Mutating a minibinder against a MoaD/ThiS family protein

The target is a MoaD/ThiS family protein from Planctomycetota: MLRGKDRADEIEHRRLTTSTTITIHVPRELRVECNGARELSLSASSVRAALDELKRQLPTLYRNICDETGAVRRHLNLFVNSAHVRERQGLETVLVPGDTLFILPAVSGG

The starting binder is: SSLEGIFDFLVEAAADQAMKAVKKAKKTGDLEETSRELRRIVETAAKPFLTMLKQYLELRRREGGQ

Predicted structure:
Amino acid sequence: MLRGKDRADEIEHRRLTTSTTITIHVPRELRVECNGARELSLSASSVRAALDELKRQLPTLYRNICDETGAVRRHLNLFVNSAHVRERQGLETVLVPGDTLFILPAVSGG
Amino acid sequence: SSLEGIFDFLVEAAADQAMKAVKKAKKTGDLEETSRELRRIVETAAKPFLTMLKQYLELRRREGGQ
Repeated sequence: MLRGKDRADEIEHRRLTTSTTITIHVPRELRVECNGARELSLSASSVRAALDELKRQLPTLYRNICDETGAVRRHLNLFVNSAHVRERQGLETVLVPGDTLFILPAVSGG
Repeated sequence: SSLEGIFDFLVEAAADQAMKAVKKAKKTGDLEETSRELRRIVETAAKPFLTMLKQYLELRRREGGQ
């Protein structure tokens, strides 16, 4: 049974661990949408949260990555560090401080 | 994008990360930590490339039809 004091301790602990700085590596084709930046740093604790933060800060870049439903465009692959997000929890994949998010275009036959 | 373009992107990202590790090493002098970080950087770039290479080879196999 939770008391008010115990609940306050839980909330403080969660707040101490909720902000996560990650690096997003931007493919060359999309750099015009972020002033030529090769990478972006932002705070997010999941892939979905990272994409939501891009939507807020860089909406034109976001629209190149996600469609109107919030799904990642079919021609893009997202990797967290070394793993494609589909091998993890998709857009719900948890991010920890120092994680990298790669946005890679799909391979074509040409 | 071409497979070569994807490779170039991942190499560029790894080089950027490695330069940060080298700059930190100049301040700390900790070569063992730097060695571990550089190895991790290479591994982090290599696995996504292998995944994309696998997708490329699967695409070519299906398009070849044989």

No experiment stands behind the structures or binding outcomes described here; all are predictions.

With Q55N, the predicted interaction is essentially undisturbed. Q55, on the binder's second helix, only grazes the target's N77, H84 and R86, and the shorter asparagine makes no lasting contact. There seems to be little to lose here, and the starting binder remains the working design.

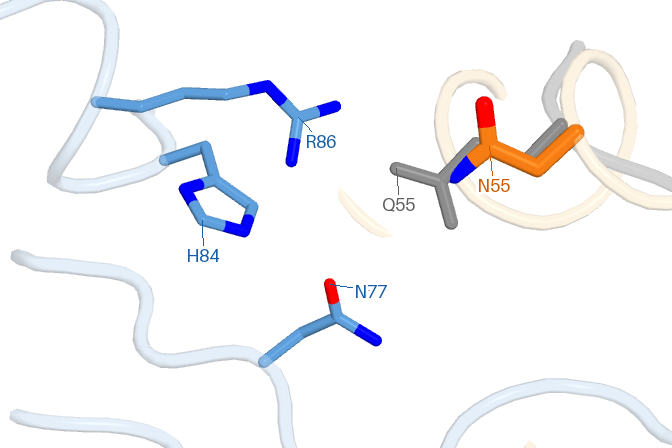
Q55N beside target N77, H84 and R86, with the old side chain gray, the new one orange and target residues blue. The close-ups each come from a single predicted structure, whose polar contacts are dashed; the discussion ignores those that don't recur across predictions.

F9I/E12A/Q17N is probably a much worse binder. In the working design's first helix, F9 lies against target H25, V26, P27, F102 and L104, E12 forms salt bridges with target R28, R31 and R38, and Q17 hydrogen-bonds to target H25. The mutant cannot be placed reliably on the target, and the loss cannot be assigned to any one mutation.

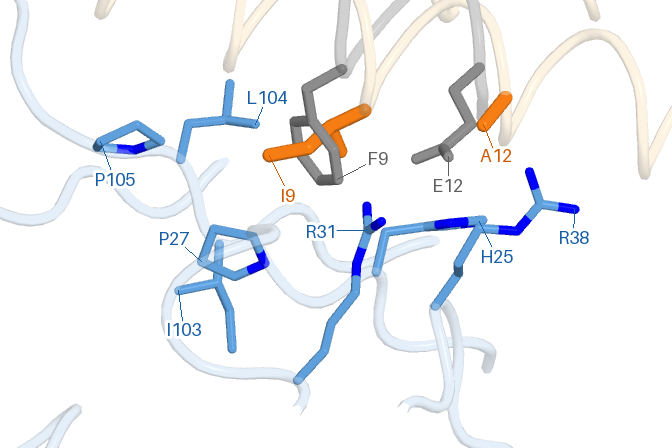
F9I and E12A near target H25, P27, R31, R38 and L104.

Adding E12R to the binder should make binding far weaker. No dependable bound structure emerges, but the old contacts suggest a reason: a positive side chain replaces the carboxylate that paired with the target's arginine cluster, exchanging attraction for likely repulsion.

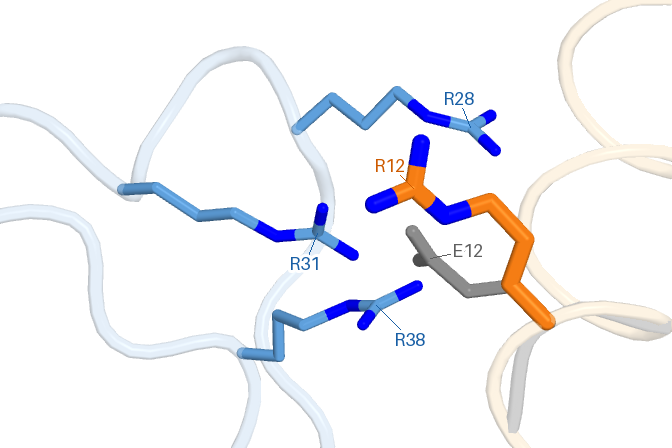
E12R laid onto the working design's pose, with target R28, R31 and R38.

Against this target, A13N is predicted to be highly unfavorable. The binder's A13 rests its methyl group on target H25. The mutant has no trustworthy position on the target, perhaps because this spot leaves too little room for a larger, polar amide.

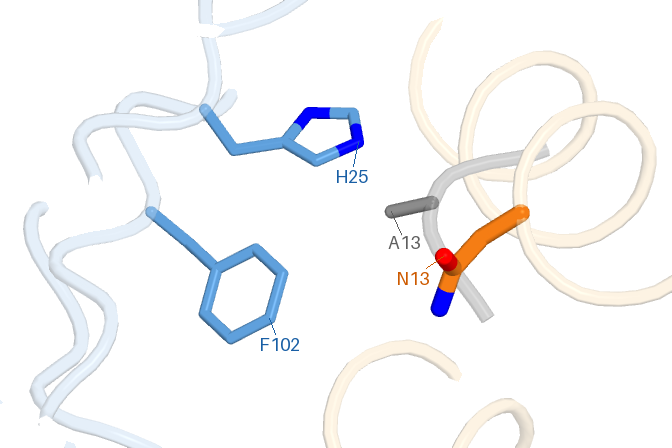
A13N beside target H25 and F102.

If P48Y/M52T were made, binding would probably be severely compromised. On the second helix, P48 touches target F79 and S82, while M52 reaches across target N77, F79, L104, A106 and V107. Tyrosine may be too bulky, or threonine too short and polar, but the mutant yields no reliable complex in which to check either idea.

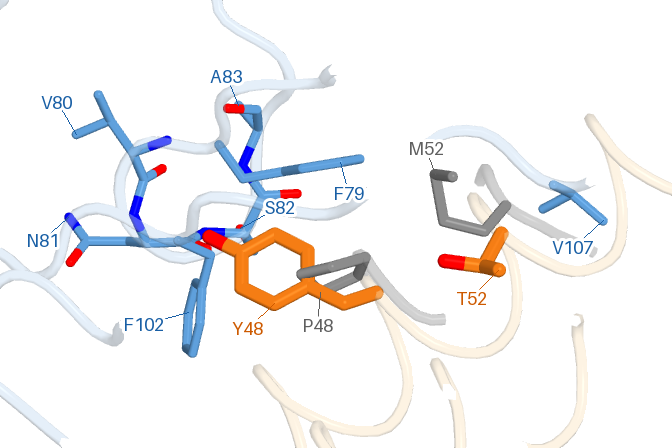
P48Y/M52T laid onto the working design's pose, near target F79, S82, F102 and V107.

Due to S1L/S2L, the modelled interaction is undermined. In the binder's N-terminal loop, S1 hydrogen-bonds to target E29, touches P105 and pairs its backbone with those of A106 and S108. L1 keeps only the P105 contact, and L2 gives up the binder's glancing contact from that position to target S108. The lost hydrogen bonds are a plausible cause.

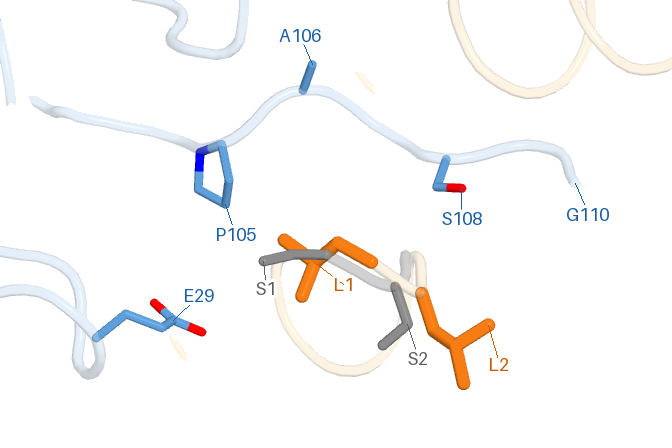
S1L/S2L near target E29, P105, A106 and S108.

I6W/F9E probably makes a far poorer binder, and its placement is uncertain. The binder's I6 normally meets target V107, next to the largely nonpolar patch covered by binder F9. Burying glutamate in that patch should be costly, although crowding by the tryptophan could also contribute.

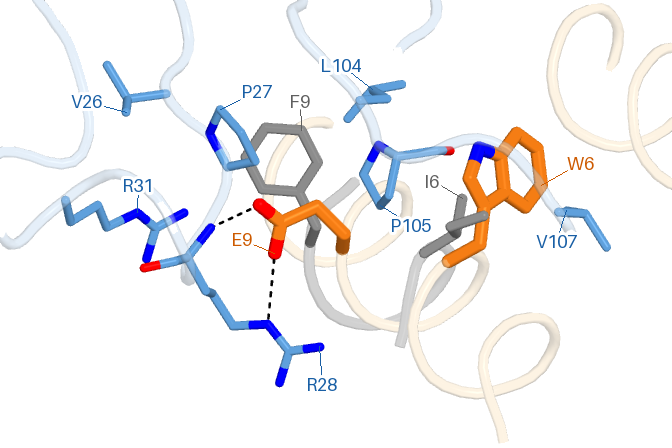
I6W/F9E near target V26, P27, L104 and V107.

Introducing I6V/F9W/E12D should weaken binding greatly. Each mutation preserves its chemical class, yet no convincing complex forms. Side-chain size may therefore matter in at least one place: against target V107, on the patch around target P27 and L104, or in reaching the target's arginines.

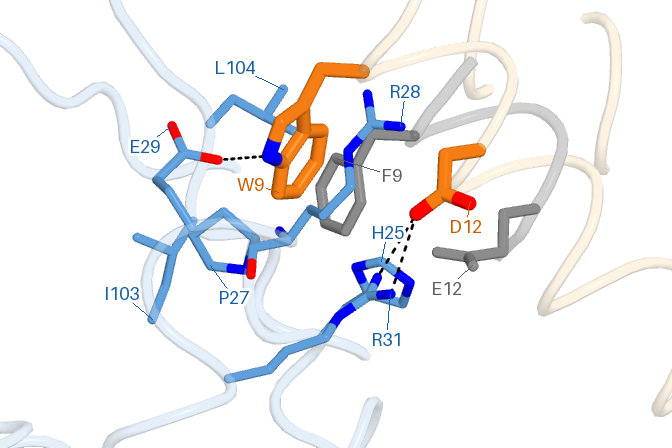
F9W and E12D near target H25, P27, R28, R31 and L104.

For S1M, the prediction is no appreciable effect. Methionine loses the hydrogen bond to target E29, and binder E12 loses its salt bridge to target R28. The contact with target P105 and the backbone bonds to A106 and S108 survive, suggesting that backbone pairing matters more here than the serine hydroxyl. The mutation is not kept.

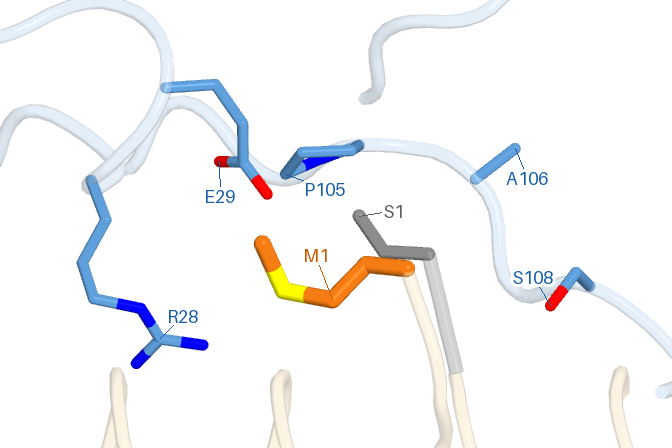
S1M with target R28, E29, P105, A106 and S108.

Were D8Q/E12Y made, binding would probably suffer badly. The binder's D8 only brushes target R28, whereas E12 is engaged with the whole arginine cluster. The mutant has no reliable bound arrangement. Loss of the E12 charge is the likelier cause, in keeping with E12R, though the two mutations are not separated.

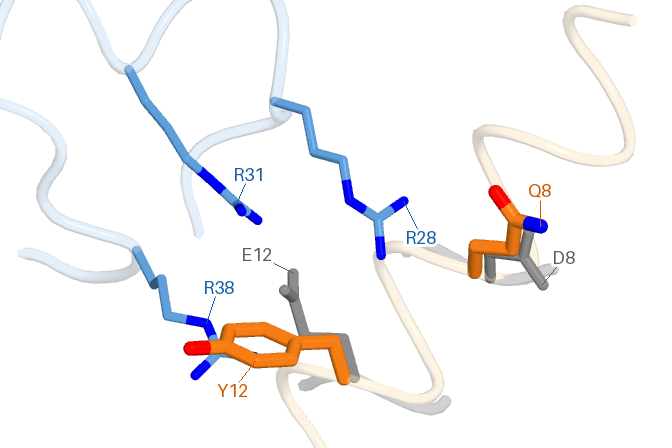
D8Q/E12Y laid onto the working design's pose, facing target R28, R31 and R38.

Owing to M52R, the predicted interaction is severely weakened, and the binder finds no well-defined position. Methionine fits a mostly hydrophobic surface that includes target F79, L104 and V107. Arginine would presumably have to bury its charge there, not far from the target's own R86.

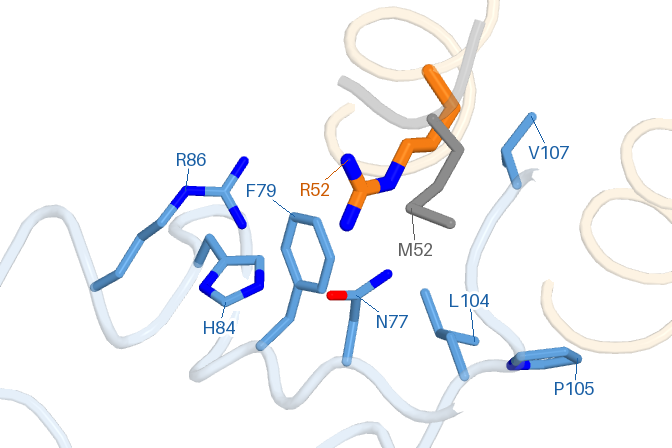
M52R among target N77, F79, R86, L104 and V107.

Q17M is probably a much better binder. Glutamine touches and hydrogen-bonds to target H25, while methionine lies against target F102 instead. Binder P48 also gains contact with F102, and binder L3 leaves target V107. Covering an aromatic ring with a flexible, nonpolar side chain appears to be worth more than the hydrogen bond. This becomes the working design.

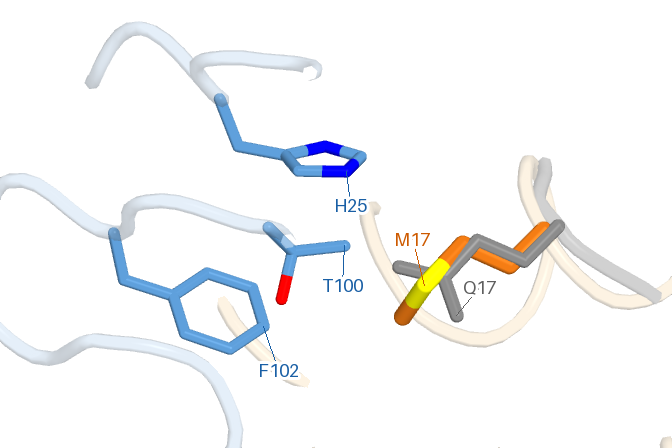
Q17M with target H25, T100 and F102.

Adding E12T/A13R/Y56A to this binder should make binding much weaker. Together these mutations remove the acid facing the target's arginines, put a large cation against target H25 and delete the ring that touches target V107. Any of them could be responsible, and the complex is too uncertain to show new contacts.

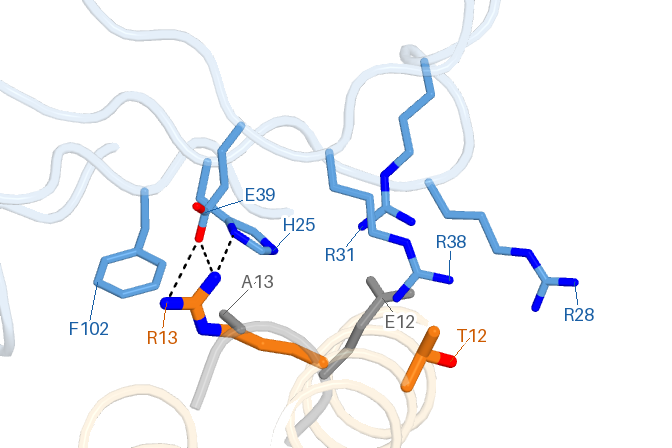
E12T and A13R near target H25, R28, R31 and R38.

T44R/T51Y is computed to be favorable. On the second helix, R44 retains threonine's contacts with target N81 and F102, reaches T100, and hydrogen-bonds to N81 and the backbone of G98. Binder Y51 keeps the contact with target F79 and extends to H84 and E87. Both longer side chains cover more of the target, so neither alone can be credited. Both join Q17M in the working design.

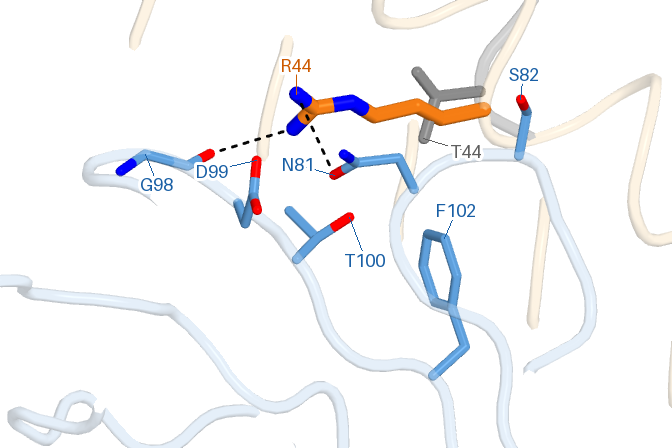
T44R near target N81, G98, T100 and F102.

If S2P/P48I were made, binding would probably be little changed. Binder P2 trades serine's hydrogen bond to the backbone of target S108 for contact with V107. Binder I48 adds target F102 and L104 to proline's contacts with F79 and S82. Meanwhile binder I6 loses target P105, and binder F9 and L10 lose target F102, so gains and losses may cancel. The working design stands.

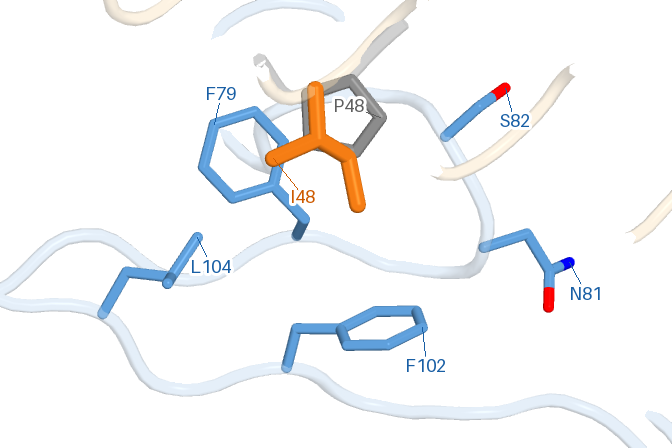
P48I near target F79, S82, F102 and L104.

With P48I alone, the modelled interaction is again about as strong as before. Isoleucine makes the same new contacts, and the first helix gives up the same old ones. This suggests that I48 mainly takes over coverage of target F102 from other binder residues. This design is also set aside.

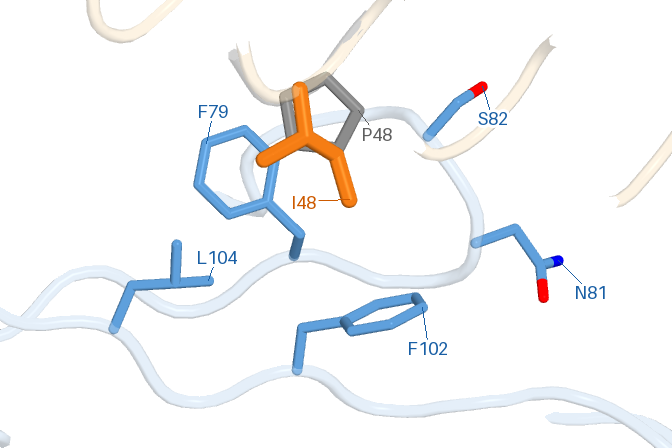
P48I with target F79, N81, S82, F102 and L104.

D8E/R44T/P48I is probably a better binder. The longer E8 forms a salt bridge with target R28, which aspartate scarcely reaches. Restoring T44 sacrifices arginine's hydrogen bonds but leaves contacts with target N81, S82 and F102, and I48 behaves as before. Binder S1 also regains backbone bonds to target A106 and S108, which the working design lacks. Since P48I alone is neutral, the salt bridge is an attractive explanation, but R44T or the combination may matter too. This becomes the working design.

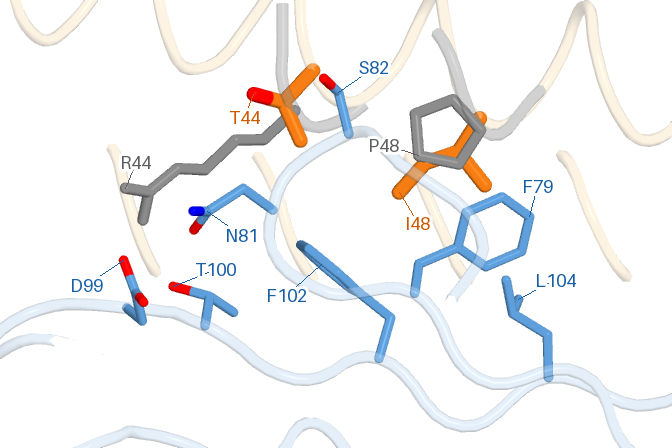
R44T and P48I near target F79, N81, S82, F102 and L104.

Adding S1Y/M52L should leave binding far weaker. Binder Y1 touches target E29 and P105 but lacks the backbone bonds to A106 and S108. The branched L52 keeps only target F79, losing methionine's reach to N77, A106 and V107. Both mutations seem to loosen the hold on the target's C-terminal tail, and neither is kept.

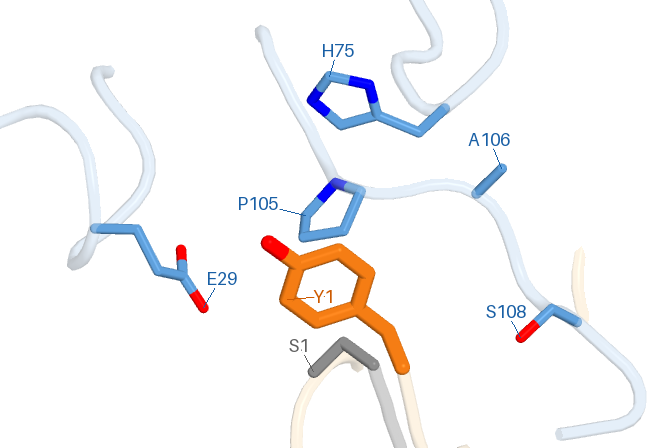
S1Y near target E29, P105, A106 and S108.

The best design overall carries D8E/Q17M/P48I/T51Y and is predicted to bind far better than the starting binder: SSLEGIFEFLVEAAADMAMKAVKKAKKTGDLEETSRELRRIVETAAKIFLYMLKQYLELRRREGGQ

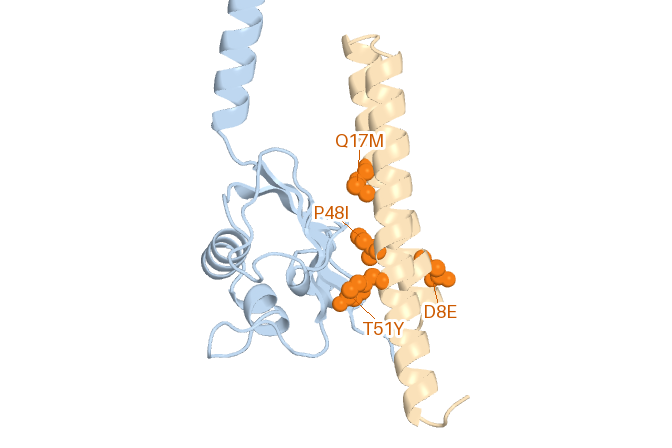
The final complex, with the target pale blue, the binder pale orange and side chains that differ from the start as orange spheres.

The predictions favor a binder that covers the target's hydrophobic surface at F79, F102, L104 and V107 while offering acids to its R28, R31 and R38. On the binder's first helix, the clearest preferences are glutamate at 12, a small residue at 13 and methionine rather than glutamine at 17. Phenylalanine at 9 and glutamate at 8 also appear suitable, although they are changed only alongside other positions.

On the second helix, the predictions favor the long, nonpolar M52. The best design accompanies it with T44, I48 and Y51, none of which is shown to help by itself. At binder position 1, serine or methionine allows backbone pairing with the target's tail. The changes to avoid are positive charge at 12 or 52, a larger polar residue at 13, and probably any that replace F9, shorten E12 or M52, or break that backbone pairing.